# Nanobody variants against a bacterial dihydrodipicolinate synthetase family protein

Target, a bacterial dihydrodipicolinate synthetase family protein: MTITRGTRGVYAIAPTPFEPDGSIDVTSLDRLVDFYGEVGVDGLTVLGQLGEAPKLDQDEALDIARRVIARTDVPVVVGVSAPGFAAMRSLTAAVMDAGAAGVMIAPPRTLRTDDQVVGYYAGAAQAIGTDVPFVIQDYLY

Starting nanobody, numbered sequentially along the chain: QLQLVESGGGLVQAGGSMRLSCAASRNIIFYTMGWHRQAPGKQRELVAKIVAGATDYADSVKGRFTISRDNTKNTVYLQMNSLKVEDTAVYYCAAWLKGPDKTYWGQGTQVTVSS

Predicted complex (target, then binder):
Amino acid sequence: MTITRGTRGVYAIAPTPFEPDGSIDVTSLDRLVDFYGEVGVDGLTVLGQLGEAPKLDQDEALDIARRVIARTDVPVVVGVSAPGFAAMRSLTAAVMDAGAAGVMIAPPRTLRTDDQVVGYYAGAAQAIGTDVPFVIQDYLY
Amino acid sequence: QLQLVESGGGLVQAGGSMRLSCAASRNIIFYTMGWHRQAPGKQRELVAKIVAGATDYADSVKGRFTISRDNTKNTVYLQMNSLKVEDTAVYYCAAWLKGPDKTYWGQGTQVTVSS
Repeated sequence: MTITRGTRGVYAIAPTPFEPDGSIDVTSLDRLVDFYGEVGVDGLTVLGQLGEAPKLDQDEALDIARRVIARTDVPVVVGVSAPGFAAMRSLTAAVMDAGAAGVMIAPPRTLRTDDQVVGYYAGAAQAIGTDVPFVIQDYLY
Repeated sequence: QLQLVESGGGLVQAGGSMRLSCAASRNIIFYTMGWHRQAPGKQRELVAKIVAGATDYADSVKGRFTISRDNTKNTVYLQMNSLKVEDTAVYYCAAWLKGPDKTYWGQGTQVTVSS
């Protein structure tokens, strides 16, 4: 089991761009992925930003992940934070099947102690599978 | 790109032990890391792989070989115990991702097991 606070090296965030009508701006997404490839980043993160979930259904989230994974040769790490471990497991399975290199998980804001956080991530690791690499998502930036 | 450099190979007597190391030039936390080997006249075969905390081994080496990784050093190890003459091969470190169809290979290190 690998639990880390963030990822060393240069992992770039590929936020989801939207058209004014709320649809996904795939042209801008592709341009962003290409730009990071030119810069030479070590990997990409997608679907990890706060606020993306209210704008996307699960099919849209998977389409974004698939599109980015297909367009780059670097590791793609996908945000899979969810209210419960069953939903987290389902989304993790889908993005890993699509070729994600691993996932990002943010702990619930309600956790107060180190023991609660460790217990949460032990449960998360069990839910997603021991062969799925993951990192702790840091929101406080 | 990702570069892999093996070390630790050499000559060892049957029944002995040896540890191979593979140093990576970049962060390997999200890669599948593996050891392959190629004996004279044979096809290259996967010996062991590790992704996150999950490991898998070829039947011929289970219980004798252990793959491990140190992500802080970007290094993968293969501990080989109870070596047999049949383990004689060039051992290659490999790294790959599930999405891209690309495998990164090291140069290989010779392991020779004498009787």

All structures and binding effects described here were predicted by computation, not measured in experiments.

## V51L and A52F

With V51L and A52F in CDR2, the modelled interface deteriorated sharply from the starting design, which remained the reference. V51 and A52 had both rested against target D131 and P133. The variant could not be placed reliably, perhaps because the larger side chains crowded that loop.

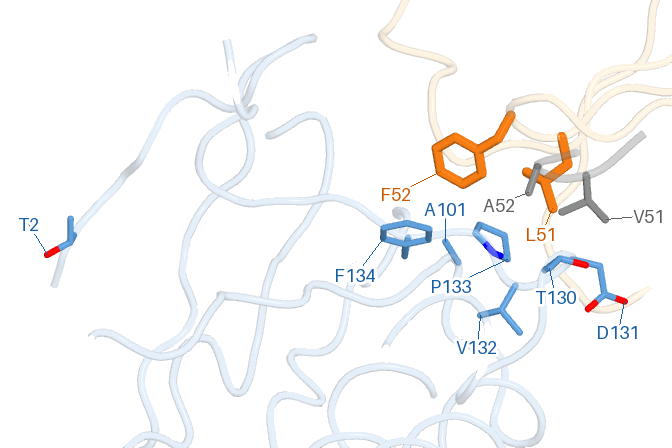
V51L and A52F near target D131 and P133, with old side chains gray, new ones orange and target residues blue. In every panel, a dashed line is a polar contact in that particular model; the description keeps to bonds found in a majority of the models.

## N27W and G53L

Pairing N27W in CDR1 with G53L in CDR2 improved the modelled interface. N27 had only grazed target T7 and R8, whereas W27 lay against R8 and Y11 and formed a backbone hydrogen bond with R8. L53 kept glycine's backbone bond to target T130 and added packing there. Either edit could have helped by burying more surface, and both entered the reference.

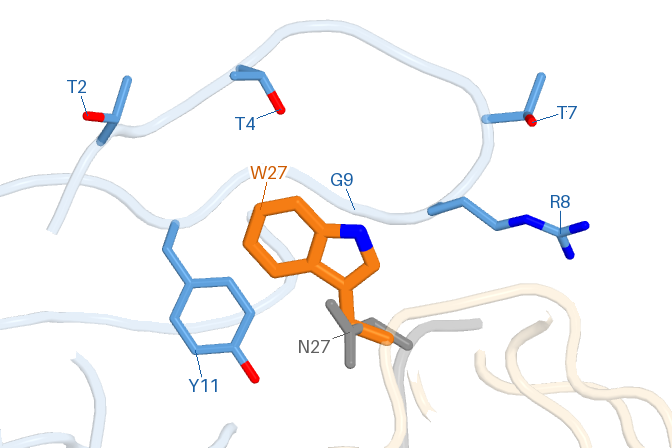
N27W beside target T7, R8 and Y11.

## R26W and A52V

R26W and A52V together caused a large deterioration of the modelled interface. No dependable binding geometry emerged. Tryptophan could not reproduce the salt bridge from R26 to target D42, and valine added a branch beside target D131, V132 and P133, so either edit might have been responsible.

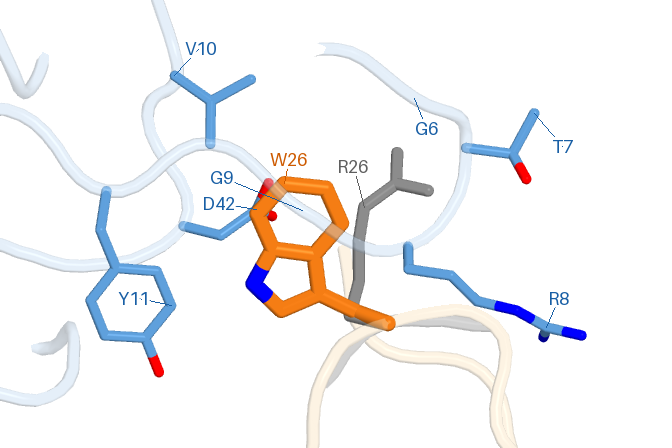
R26W overlaid on the reference pose, near target R8 and D42.

## A52H

The modelled interface deteriorated with A52H alone. Histidine touched target D131, V132 and P133 as alanine had, but neighbouring binder L53 lost its hold on target T130, and binder A24 lost a hydrogen bond to target R8. The larger side chain probably disturbed the seating of CDR2.

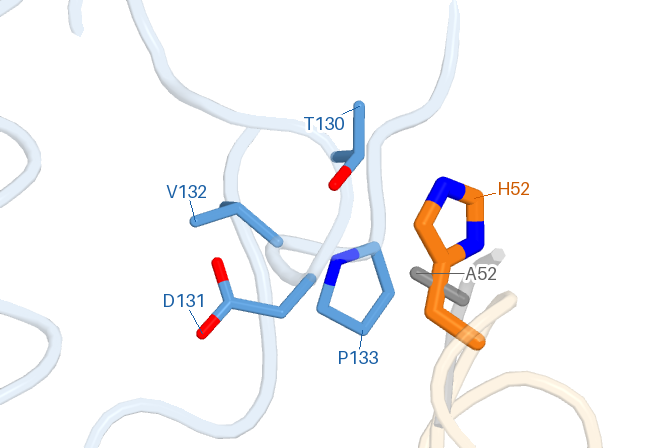
A52H against the target loop from T130 to P133.

## L97P

After L97P in CDR3, the modelled interface deteriorated severely. L97 had contacted target V74 and P75, and the variant's placement was uncertain. Proline shortens the side chain's reach and restricts the backbone, which may have distorted CDR3.

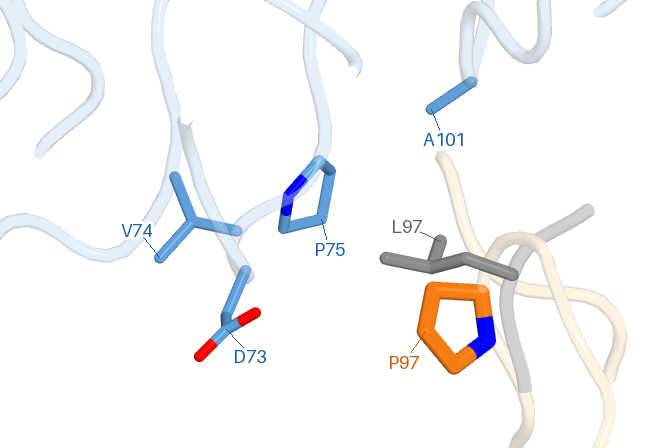
L97P near target V74 and P75.

## W27Y and G99H

The design carrying W27Y and G99H improved the modelled interface and became the reference. Y27 retained target Y11 but gave up the contacts with R8. In CDR3, binder G99 had scarcely reached the target's own G99. H99 packed against that residue and target I69, and hydrogen-bonded to the backbone of target I69 and T72. Binder K98 also gained a bond to the backbone of target D97. These additions plausibly outweighed the CDR1 losses, although this design did not separate the edits.

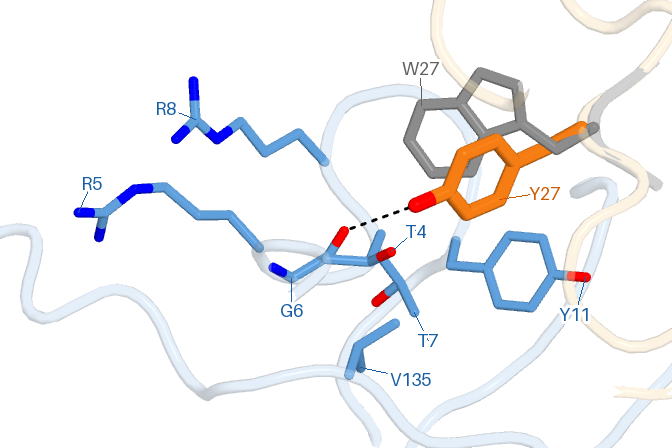
W27Y beside target R8 and Y11.

## A54S

A54S left the modelled interface essentially unchanged and was not retained. Both residues met target D131 and made a backbone hydrogen bond with target T130, so the added hydroxyl appeared to contribute little.

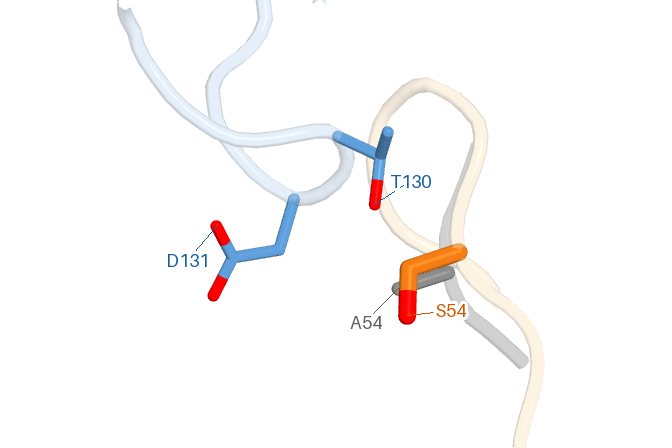
A54S next to target T130 and D131.

## L97M and K98Y

When L97M was combined with K98Y, the modelled interface deteriorated greatly. In the reference, L97 touched target P75 and K98 bonded to the backbone of target D97. The variant had no trustworthy placement, leaving unclear whether the loss of leucine's branched shape or of lysine's amine mattered more.

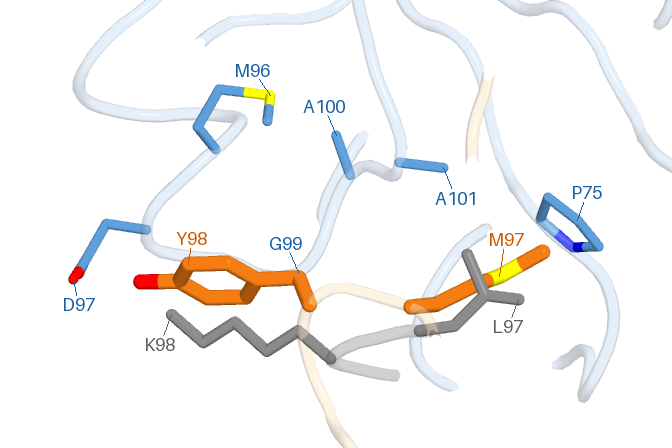
L97M and K98Y overlaid on the reference pose, near target P75 and D97.

## F30L and K98W

F30L with K98W produced a steep deterioration of the modelled interface. F30 had occupied a largely nonpolar patch formed by target T7, Y11, V77, A101, G102, P133 and V135. Leucine may have underfilled it, or tryptophan may have fitted poorly near target D97, but the predicted complex was too uncertain to tell.

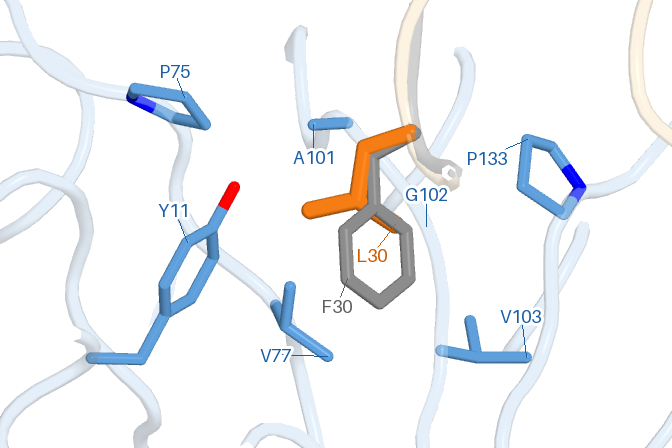
F30L overlaid on the reference pose, among target Y11, V77 and P133.

## A52T and L53K

The modelled interface deteriorated markedly with A52T and L53K. T52 kept alanine's packing and added a hydrogen bond to the backbone of target T130. K53, however, made no persistent contact, whereas L53 had engaged target M1 and T130, and binder V51 lost target P133. The new bond apparently failed to compensate.

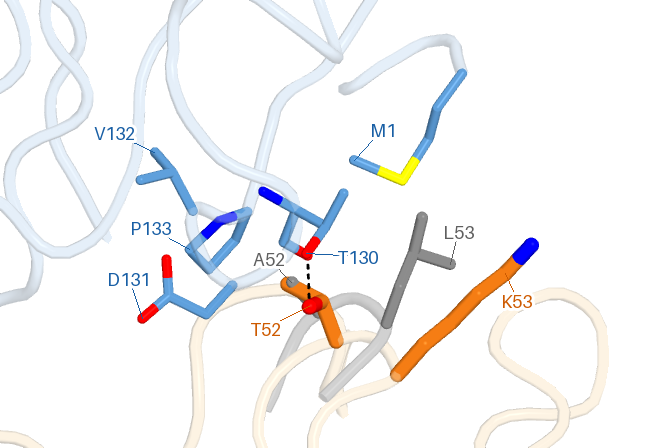
A52T and L53K near target M1, T130 and D131.

## F30Y and P100H

On introducing F30Y and P100H, the modelled interface deteriorated sharply. No reliable arrangement was found. Tyrosine may have pushed a hydroxyl into the nonpolar patch around binder F30, while histidine replaced a rigid proline that had leaned on target D73.

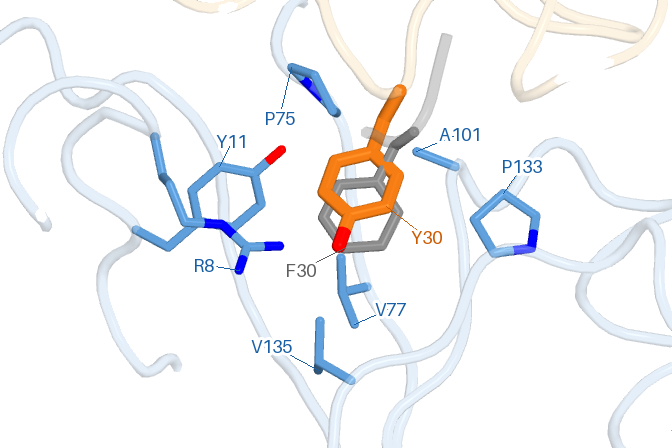
F30Y among target Y11, V77 and V135.

## F30M

F30M by itself brought a large deterioration of the modelled interface. Methionine reached the same target residues except T7, and binder H99 lost its bond to target T72. Such modest contact changes did not fully explain the effect, suggesting that the flat, rigid ring filled the site better than a flexible chain.

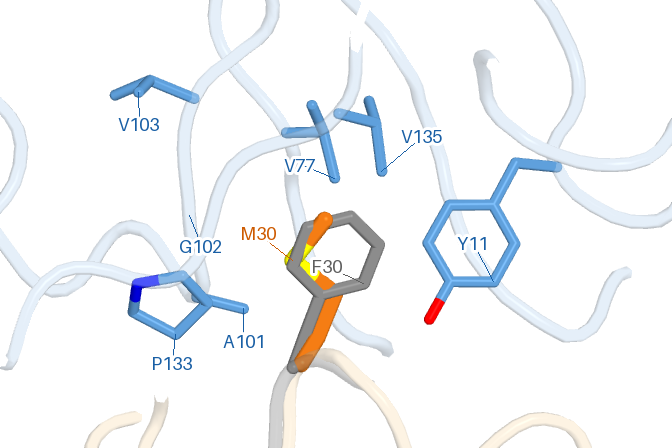
F30M among target Y11, V77, P133 and V135.

## Y27W

Restoring tryptophan through Y27W improved the modelled interface, and this design became the reference. W27 exchanged tyrosine's contact with target Y11 for packing against target T4 and R8, and recovered the backbone bond to R8. Binder N74, in the framework, also regained target R8. Because tyrosine was the poorer residue here, the earlier gain from W27Y with G99H was attributable to the histidine.

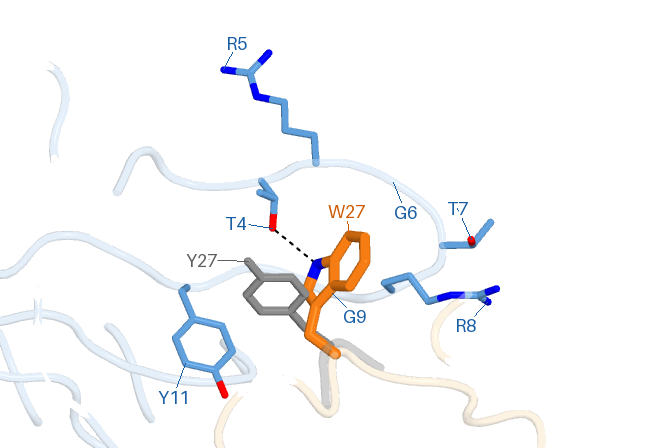
Y27W beside target T4, R8 and Y11.

## F30D and A52W

With F30D and A52W, the modelled interface deteriorated severely. The nanobody adopted a different pose, in which D30 met target L50 and W52 met target I13, P15 and Y36. A charge in the nonpolar patch around target V77, extra bulk beside target D131, or both could have disfavored the original site.

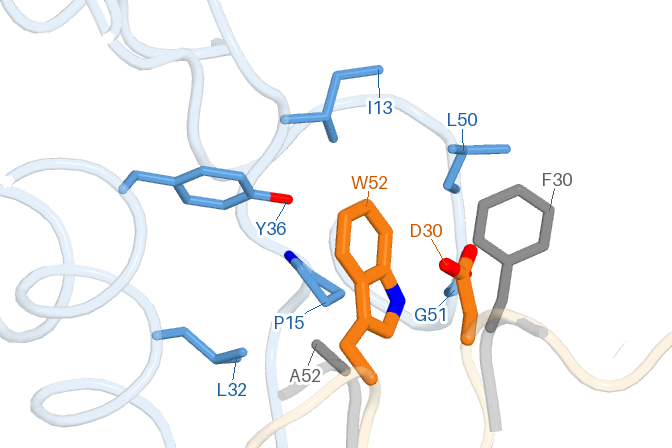
F30D and A52W near target I13, P15, Y36 and L50, with the reference binder overlaid on the variant's pose.

## F30G

The modelled interface deteriorated greatly after F30G. Glycine left no side chain to cover target Y11, V77, P133 and their neighbours, and the nanobody had no well-defined position. This was consistent with F30 acting as an anchor.

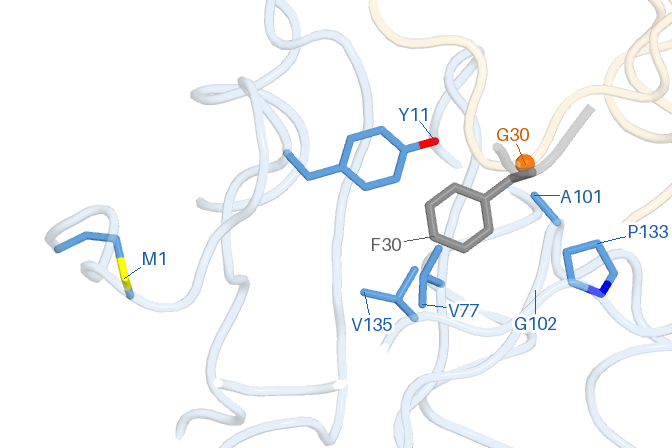
F30G near target Y11, V77 and P133.

## P100K

P100K caused the modelled interface to deteriorate. Proline had lain along target D73, V74 and P75, whereas lysine hydrogen-bonded to the backbone of target I69 and T72. Binder L97 lost target A101, and binder K98 lost its bond to the target D97 backbone and its packing with target G99. Proline may therefore have helped hold CDR3 in shape.

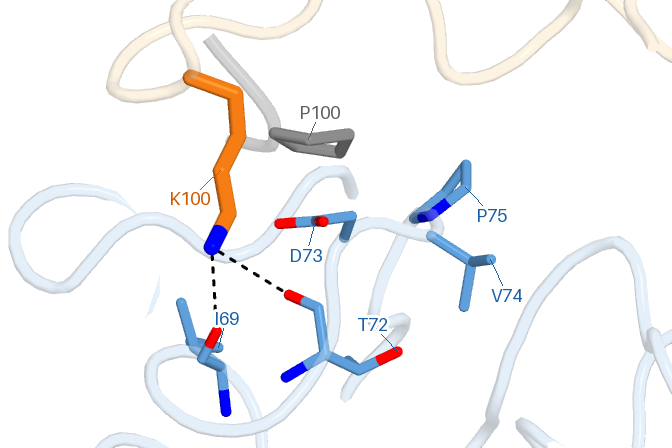
P100K beside target I69, T72, D73 and P75.

## L97F

Following L97F, the modelled interface deteriorated. Phenylalanine kept target P75 and traded target A101 for V74, while binder H99 lost its contacts with target I69 and T72. The ring likely shifted CDR3 away from those partners.

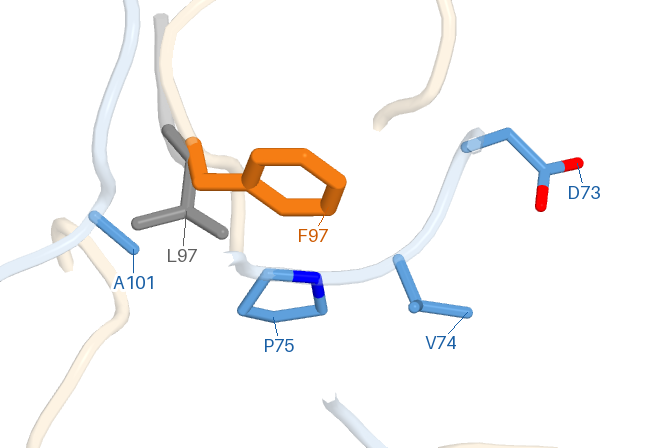
L97F near target V74, P75 and A101.

## N27W, G53L and G99H together

The best design was the reference established by Y27W. It differed from the start by N27W, G53L and G99H, and its modelled interface was greatly improved and predicted with confidence.

Final nanobody: QLQLVESGGGLVQAGGSMRLSCAASRWIIFYTMGWHRQAPGKQRELVAKIVALATDYADSVKGRFTISRDNTKNTVYLQMNSLKVEDTAVYYCAAWLKHPDKTYWGQGTQVTVSS

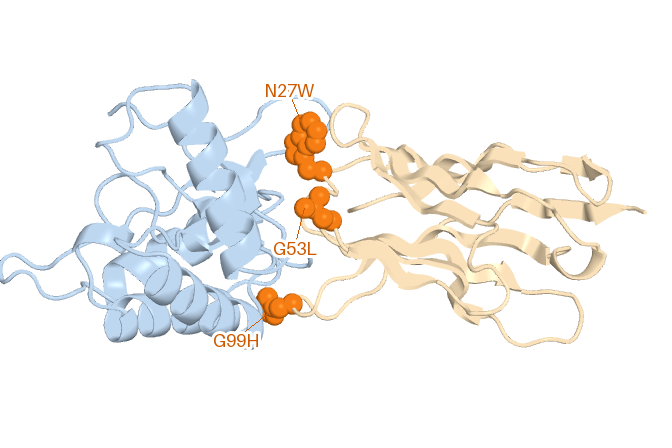
The whole final complex, with the target pale blue, the binder pale orange and the N27W, G53L and G99H side chains as orange spheres.

## What the predictions favored

In CDR1, the predictions favored phenylalanine at binder position 30, seated in the nonpolar patch around target Y11, V77, P133 and V135. Tryptophan was preferred to tyrosine at position 27, against target R8. Binder R26 supplied a salt bridge to target D42, although it was never edited alone.

In CDR2, the preferred design kept a small alanine at position 52 against target D131 to P133, with leucine at 53 on target T130, though leucine's contribution was not isolated. Position 54 accepted alanine or serine. In CDR3, the predictions favored histidine at 99, bonding to the backbone of target I69 and T72, with leucine at 97 and proline at 100 against target P75. Binder K98 was retained opposite target D97.

The predictions argued against replacing the binder's F30 ring, enlarging A52, placing proline or phenylalanine at 97, or exchanging P100 for lysine. New hydrogen bonds did not improve designs that also surrendered packing in CDR2 or CDR3.